Engineer: A histidine juts from a helix of our target, the STAS/SEC14 domain-containing protein from Maricaulis, with a glutamate on one side and a phenylalanine on the other. Facing that helix is our binder, a nanobody.

The target sequence is: MAIGLEIDESRSLMIWTYFPGRQTAEEFRDHFATLAELSELVHKCRHLMIVYNRGVDISDMDAAAMDRMQAHLAEEGATLFGADGISYTAFVCPDKINKLAIEHFMHRSTVKPLGDFEIFDFRDEADAWLATRD

The starting binder is: QVQLQESGGGLVQAGGSLRLSCAASGNTFIIIVTGWYRQAPGKEREFVAGIGAYSTVYADSVKGRFTISRDNAKNTVYLQMNSLKPEDTAVYYCAALDSETFRYYWGQGTQVTVSS

Co-folded model of the target and the binder:
């Protein structure tokens, strides 16, 4: 499944959406290629929301592609997001096991290309949290 | 490869308690998340409880009655089930998420039967 991308310039926010189904290496590469094509808009974003829709399971993701994506973010974050980068990332994840997995992966990184993060059950909670940042 | 072995299931009266164990073994493994799921006959498997490096989570139907915990020395995760109800009757499976492959490893299941 392709990764959804929305940009809300008025909130300096970009939104990535995962849908149910297998996430492939090609879909991750296409997503980052799109970010690069939209770099002027992406570099204005200081906030990120990452939405895991109902039915998304982390085991449906290609682990090798996720590893390459994490390495790419760690190595290329300033190129992807601009020199100021992403300050805050809100995860929207209703699935309990996915929340525990996200928590682990976000805490183990020594490089924070996605800034500070918080994990929510519902999008309106994430919207409220981001509204109080910066 | 990781192997998971559940134990502690059985027959118990309503209002009673059981403690399930999920022992992990294997030559090399890194497990970051362990969860308990259950499946009653003719129903979909449902999440019960999970434990990660930093927090625990519970299904609403078991919150306050069940407690998940870990003994790192024994490589074992426990599910303490108190105030059991007939609707808790199911096969209970443990599952572990491998941090390197994103695969779930599943145990064979242990039967829990709660009689009226």
């Amino acid at each position: 499944m392709a990764i959804g991308l929305e940009i809300d310039e008025s909130r300096s926010l970009m939104i990535w959406t995962y849908f149910p189904g297998r996430q492939t290496a090609e879909e991750f590469r296409d997503h980052f290629a799109t970010l690069a094509e939209l770099s002027e808009l992406v570099h204005k974003c200081r906030h990120l929301m990452i939405v895991y829709n109902r039915g998304v399971d982390i085991s449906d993701m290609d682990a090798a592609a996720m590893d390459r994506m994490q390495a790419h973010l760690a190595e290329e974050g300033a190129t992807l997001f601009g020199a100021d980068g992403i300050s805050y990332t809100a995860f929207v994840c209703p699935d309990k096991i996915n929340k525990l997995a996200i928590e682990h992966f976000m805490h183990r990184s020594t490089v924070k290309p996605l800034g500070d993060f918080e994990i929510f059950d519902f999008r309106d909670e994430a919207d409220a949290w981001l509204a109080t940042r910066d | 490869q990781v192997q998971l072995q559940e134990s502690g299931g059985g027959l118990v009266q309503a209002g009673g308690s059981l403690r399930l164990s999920c022992a992990a073994s294997g030559n090399t493994f890194i497990i970051i998340v362990t969860g308990w799921y259950r499946q009653a006959p003719g129903k979909e498997r449902e999440f019960v409880a999970g434990i990660g490096a930093y927090s625990t989570v519970y299904a609403d139907s078991v919150k306050g009655r069940f407690t998940i915990s870990r003994d790192n020395a024994k490589n074992t995760v426990y599910l303490q089930m108190n105030s059991l109800k007939p609707e808790d009757t199911a096969v209970y499976y443990c599952a572990a998420l491998d941090s390197e492959t994103f695969r779930y490893y599943w145990g064979q299941g242990t039967q829990v039967t709660v009689s009226s």

Analyst: Every verdict on binding here is a prediction drawn from a modelled interface, so structures and outcomes alike are computed, not measured. Numbering runs sequentially along each chain, without an antibody scheme. Each mutant is made from the best design so far, the parent sequence.

Engineer: The binder's I32, in CDR1, rests against that histidine and phenylalanine, the target's H104 and F105. In your opinion, does I32L push affinity up or down?

Analyst: Down, and far down, in the prediction. The mutant has no reliable pose from which to read contacts. Leucine is the same size as isoleucine but branches farther from the backbone, so shape seems to matter here.

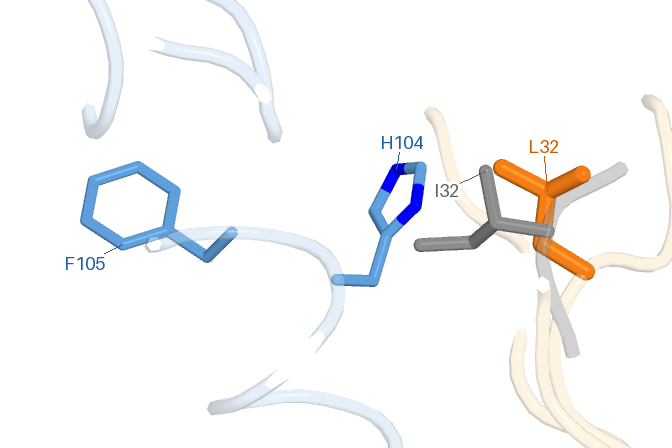
I32L is shown beside target H104 and F105, with the old side chain gray, the new one orange and the target's residues blue. These views use one predicted model apiece and draw its polar contacts as dashes; only those that persist from model to model count as bonds in the text.

Engineer: In CDR2, the binder's A53 only grazes target H104. If the A53S mutant were built, would it beat the parent sequence?

Analyst: Most likely, yes. It is predicted to bind better, and A53S is carried forward. The new hydroxyl hydrogen-bonds to target H104. Serine may suit this polar neighbor better than alanine does, though the bond itself need not be the cause.

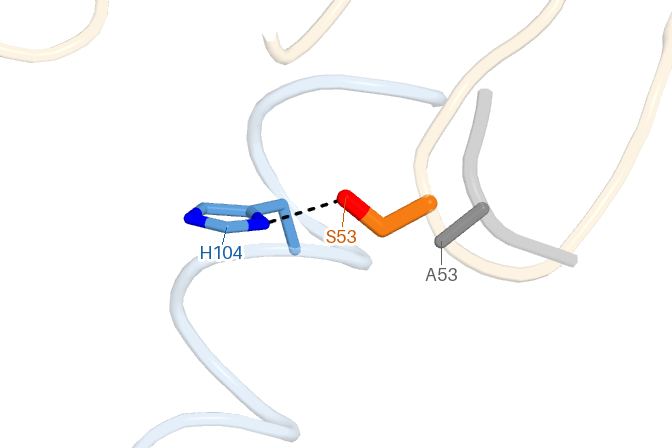
A53S is shown with target H104.

Engineer: Binder I32 lies against target H104 and F105, while S55 in CDR2 hydrogen-bonds to target E103. Would I32V/S55F be preferred over the parent sequence?

Analyst: No, the parent is predicted to bind far better. The mutant cannot be placed with confidence. Valine may leave a gap, and phenylalanine trades a hydroxyl for a bulky ring beside an acid, so either edit could be responsible.

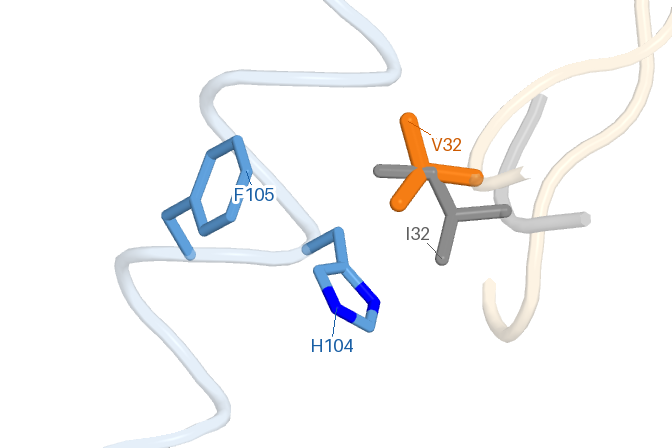
I32V is laid onto the earlier design's pose, beside target H104 and F105.

Engineer: The binder's G35, in CDR1, brushes target I97, and its Y54, in CDR2, lies along target E103, H104 and H107. Is binding enhanced by G35Y/Y54G?

Analyst: No, predicted binding is greatly diminished, and no dependable pose emerges. A tyrosine may not fit where glycine sits, and removing the CDR2 ring probably gives up packing against the helix. This mutant cannot separate those effects.

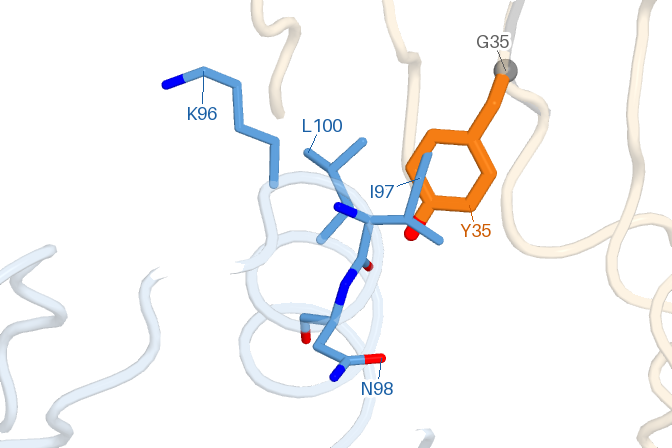
G35Y is superimposed on the earlier design's pose, near target K96, I97, N98 and L100.

Engineer: V33 in the binder's CDR1 nestles among target I97, L100 and A101. Which way do you expect V33P to move affinity?

Analyst: Steeply down, by the prediction. The bound arrangement is uncertain, but proline restricts the backbone and removes its amide hydrogen, which could spoil the fit to this hydrophobic patch.

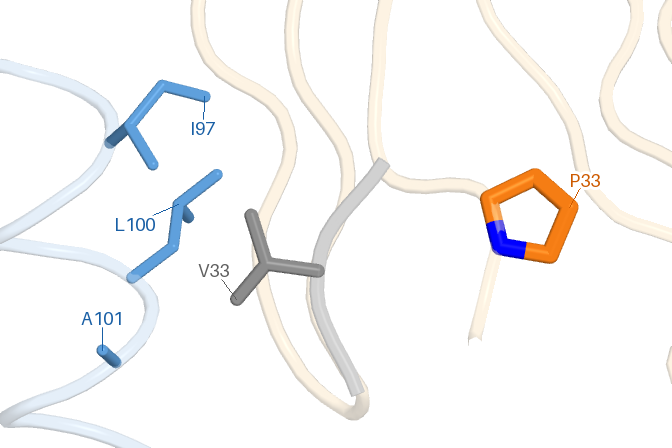
V33P is laid onto the earlier design's pose, with target I97, L100 and A101.

Engineer: V33L/Y54K changes that same valine, along with the binder tyrosine that meets target E103, H104 and H107. Would this mutant outdo the parent sequence?

Analyst: Probably not; it is predicted to fall far short. There is no trustworthy pose to inspect. Leucine might crowd the valine's niche, and lysine lacks tyrosine's flat face, but neither can be singled out.

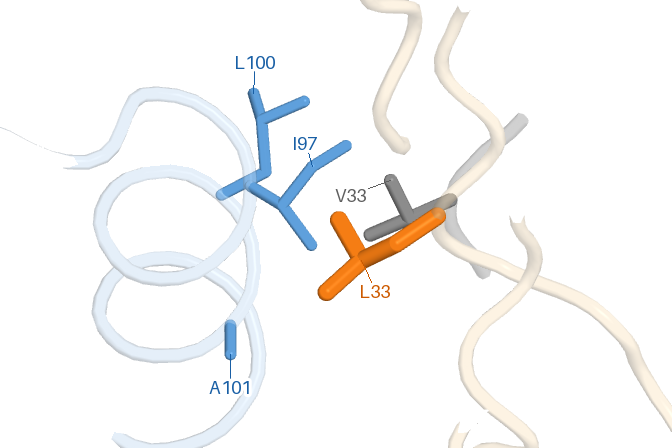
V33L is shown with target I97, L100 and A101.

Engineer: The binder's S53 hydrogen-bonds to target H104. Would S53G be preferred for engaging the target?

Analyst: No; the two are predicted to bind about equally, so serine stays. Glycine makes no lasting contact with the target, which suggests that the hydrogen bond is dispensable. The contacts don't explain why glycine matches serine while alanine trails it.

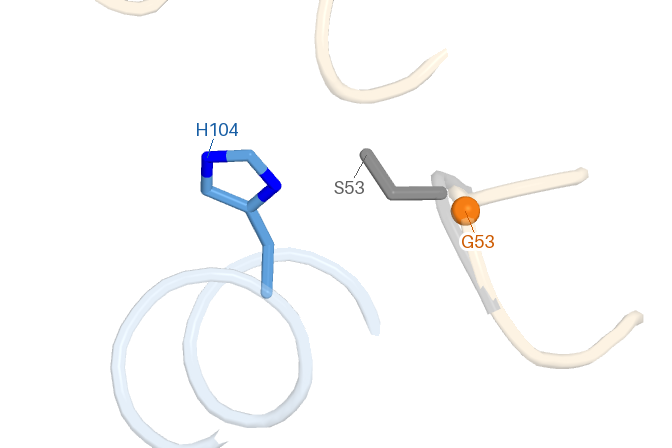
S53G is shown with target H104.

Engineer: V57, in the binder's CDR2, touches target K96 and L100. Does V57E enhance binding?

Analyst: Yes, predicted binding is enhanced, and V57E joins the parent sequence. Glutamate lies against target K96, K99 and L100 and forms salt bridges with the lysines. The binder's framework Y37 also gains contact with target I97. The likely benefit is a complementary charge added without giving up packing.

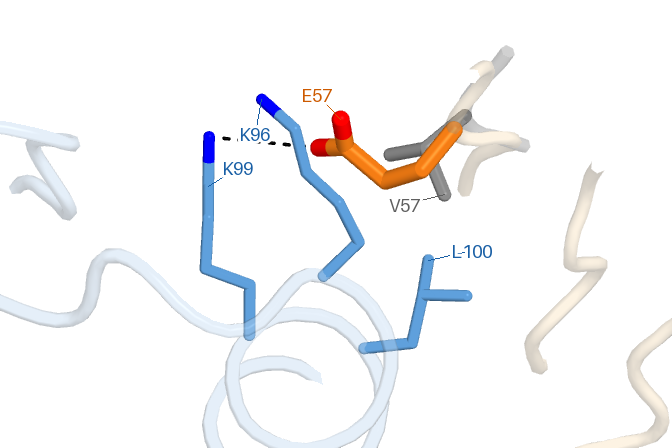
V57E is shown with target K96, K99 and L100.

Engineer: Binder S53 and S55 hydrogen-bond to target H104 and E103, respectively. I'd welcome your view on whether S53G/S55K sends affinity up or down.

Analyst: Down by a wide margin, as computed. Binder K55 forms salt bridges with target E103 and E118, but G53 has no stable contact, and binder Y54 loses its hold on E103. Since S53G alone is neutral in an earlier parent, suspicion falls on the lysine, whose length may disturb the loop despite its favorable charge.

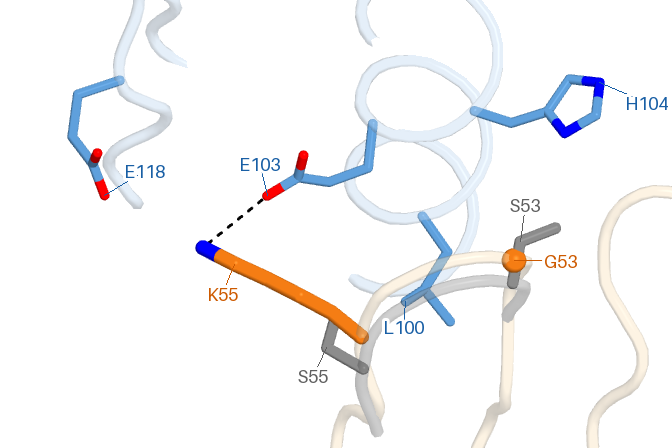
S55K and S53G are shown with target L100, E103, H104 and E118.

Engineer: Neither F29 in the binder's CDR1 nor S99 in its CDR3 keeps steady contact with the target. Assuming F29D/S99G were built, would it beat the parent sequence?

Analyst: Most likely, yes. Predicted binding improves, and both edits are kept. Binder D29 still has no consistent partner, G99 just brushes target F105, and binder Y37 loses its contact with target I97. Those contacts don't explain the gain, and neither edit can claim it alone.

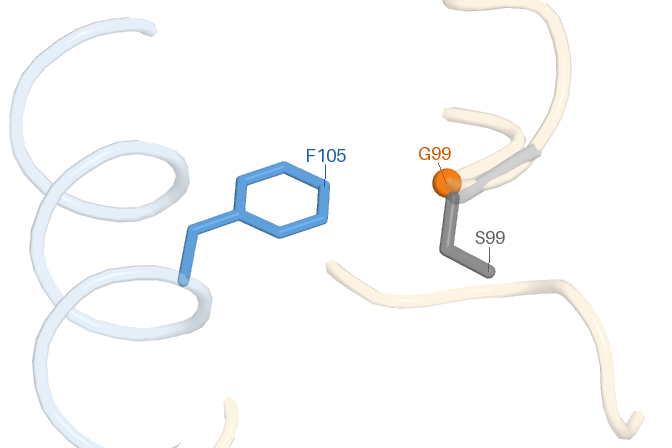
S99G is shown with target F105.

Engineer: Binder I32 now meets target A101, H104 and F105, while F102 in CDR3 sits among target I58, M61, A63, M66 and F105. Would I32F/F102I be the preferred binder?

Analyst: No, the parent sequence is expected to bind far better. Binder F32 keeps the same neighbors, but I102 no longer reaches the methionines. The binder also loses the contacts of V33 with target A101 and of L97 with target I58. Extra bulk in one place and less in the other may unsettle the hydrophobic fit.

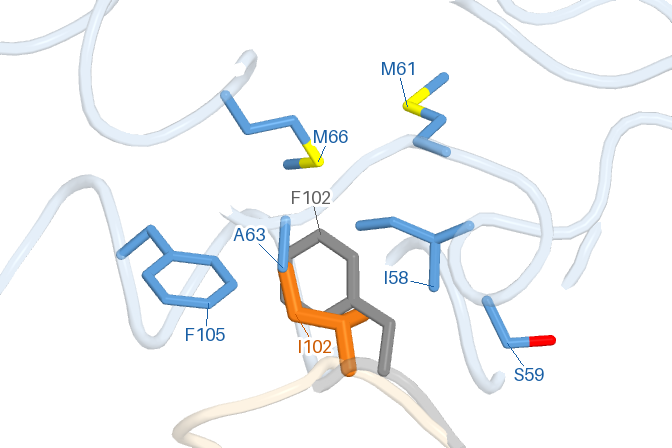
F102I is shown with target I58, S59, M61, A63, M66 and F105.

Engineer: The binder's E57 pairs with target K96 and K99 and touches L100, and its Y104, in CDR3, leans on target S59 and I97. Is binding enhanced by E57S/Y104I?

Analyst: No, it is predicted to be diminished. Binder S57 touches only target K96, with the salt bridges gone, and binder I104 keeps target S59 but loses I97. Lost charge pairing and lost packing could both contribute.

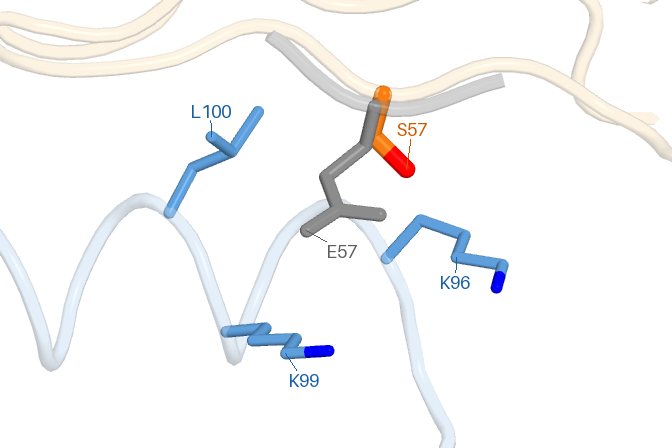
E57S is shown with target K96, K99 and L100.

Engineer: F102G/Y104M replaces two CDR3 rings, one in the pocket lined by target M61, M66 and F105, the other against target S59 and I97. Does affinity go up or down?

Analyst: Down, according to the prediction. Binder G102 merely skims target S59 and D62, and M104 hardly reaches target I97, although binder Y37 regains contact there. Leaving so much hydrophobic surface uncovered is the probable cost.

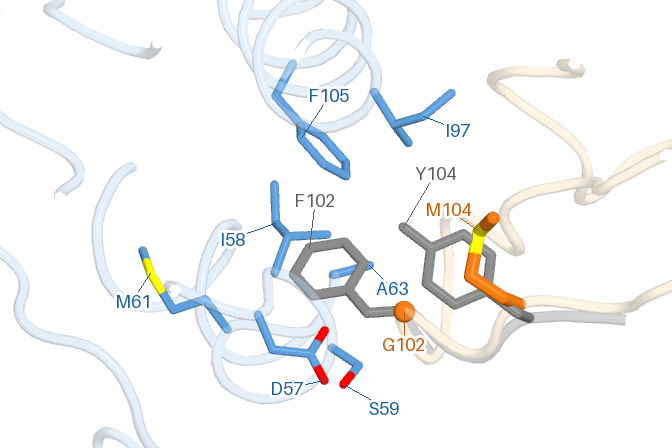
F102G and Y104M are shown with target D57, I58, S59, M61, A63, I97 and F105.

Engineer: Binder S55 makes its hydrogen bond to target E103. Would an S55P mutant beat the parent sequence?

Analyst: Probably not; its modelled binding falls far short. Proline rests on target L100 and E103 without that bond. Binder Y54 comes away from target E103 and H104, and binder V33 from target A101. Together with the phenylalanine and lysine mutants, this suggests that the loop seats best with a small polar residue here.

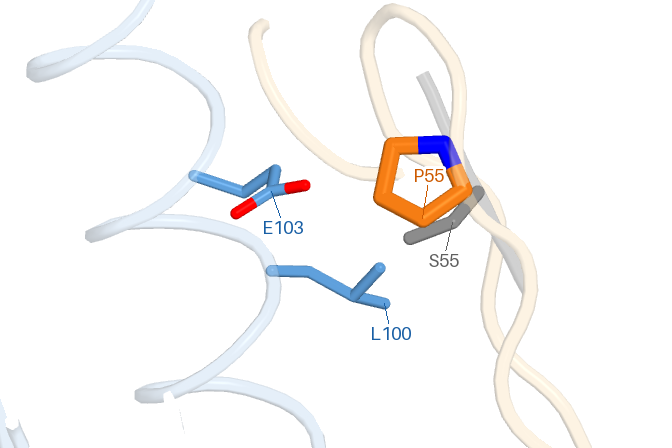
S55P is shown with target L100 and E103.

Engineer: G50 and I51, in the binder's CDR2, each make only glancing contact with target L100. Would G50S/I51E be preferred over the parent sequence?

Analyst: No, the parent is predicted to bind much better. Binder S50 grazes target K96, I97 and L100, and E51 grazes L100. Elsewhere in the binder, Y37 picks up target I97, S55 gains a backbone hydrogen bond with target E103, and V33 loses target A101. These shifts hardly explain so large a drop. Position 51 usually points into a nanobody's core, where a charge could be disruptive.

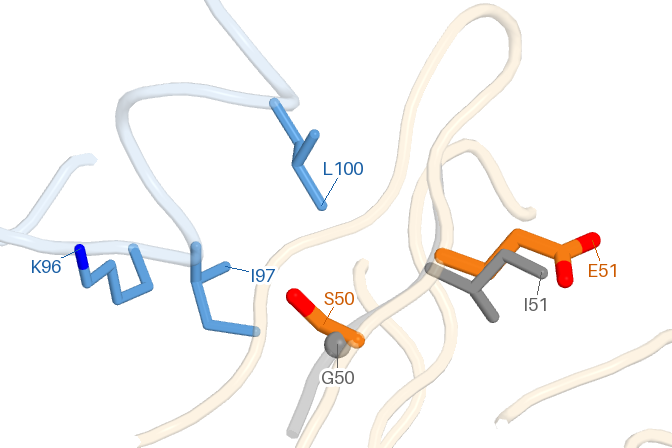
G50S and I51E are shown with target K96, I97 and L100.

Engineer: The binder's Y104 lies against target S59 and I97. Does Y104A enhance binding?

Analyst: No, computed binding is diminished. Alanine holds no steady contact with the target, and binder Y37's renewed contact with target I97 apparently doesn't compensate. As a lone edit, this suggests that the tyrosine's reach and packing contribute in their own right.

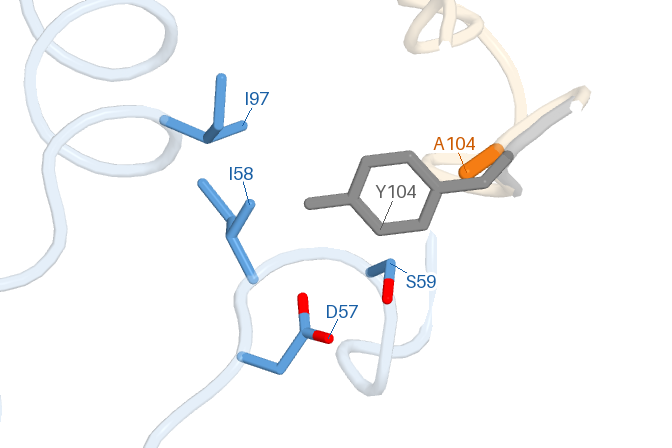
Y104A is shown with target D57, I58, S59 and I97.

Engineer: Binder V33 is surrounded by target I97, L100 and A101. What's your opinion of V33K: affinity up or down?

Analyst: Sharply down, as predicted here, with no convincing pose. Lysine would bring a long, charged side chain into a snug nonpolar patch, which probably suits neither its size nor its charge.

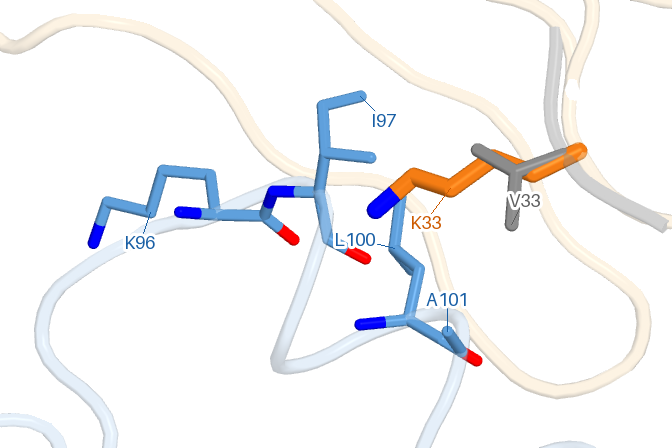
V33K is superimposed on the earlier design's pose, near target K96, I97, L100 and A101.

Engineer: V33I/F102Q changes that valine and the binder ring enclosed by target I58, M61, A63, M66 and F105. If built, would it beat the parent sequence?

Analyst: Probably not; it is expected to fall short. Binder I33 retains the valine's partners. Binder Q102 hydrogen-bonds to the backbone of target I58 and M61 and lies against I58 and A63, but loses M66 and F105. Binder I32 also parts from target A101, and binder L97 from target I58. The new bonds seem not to repay the lost packing, though either edit may contribute.

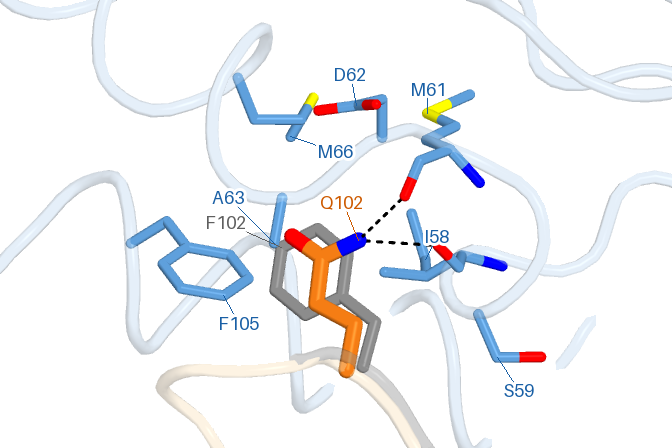
F102Q is shown with target I58, S59, M61, D62, A63, M66 and F105.

Engineer: Which design comes out best overall?

Analyst: The one carrying F29D/A53S/V57E/S99G. It is predicted to bind far better than the starting nanobody, and its interface is modelled with confidence.

Its sequence is: QVQLQESGGGLVQAGGSLRLSCAASGNTDIIIVTGWYRQAPGKEREFVAGIGSYSTEYADSVKGRFTISRDNAKNTVYLQMNSLKPEDTAVYYCAALDGETFRYYWGQGTQVTVSS

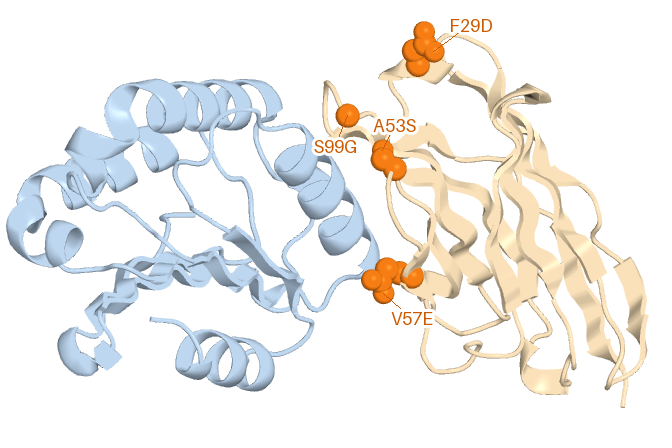
The whole final complex is shown with the target pale blue, the binder pale orange and the side chains that differ from the start as orange spheres.

Engineer: So what does this target want from a binder?

Analyst: The predictions favor a closely fitted hydrophobic center. In CDR1, that means compact, beta-branched side chains: I32 against target A101, H104 and F105, and V33 against target I97, L100 and A101. In CDR3, it means aromatic rings, with F102 in the target's methionine-lined pocket and Y104 over target S59 and I97. Binder L97 adds packing on target I58, as does framework F47 on target K96 and I97.

Around that center, they favor an acid at binder position 57 for target K96 and K99, a small hydrogen-bonding serine at 55 for target E103, and serine or glycine at 53. The binder's Y54 covers target E103, H104 and H107, though its own contribution is never isolated. Binder D29 and G99 are favored as a pair, for unclear reasons. Binder K63 remains near the like charge of target K96, a possible but untested liability.

The predictions argue against reshaping binder position 32, putting proline or lysine at 33, putting proline or bulk at 55, and shrinking the CDR3 rings. They favor a new salt bridge or hydrogen bond only where the surrounding packing survives.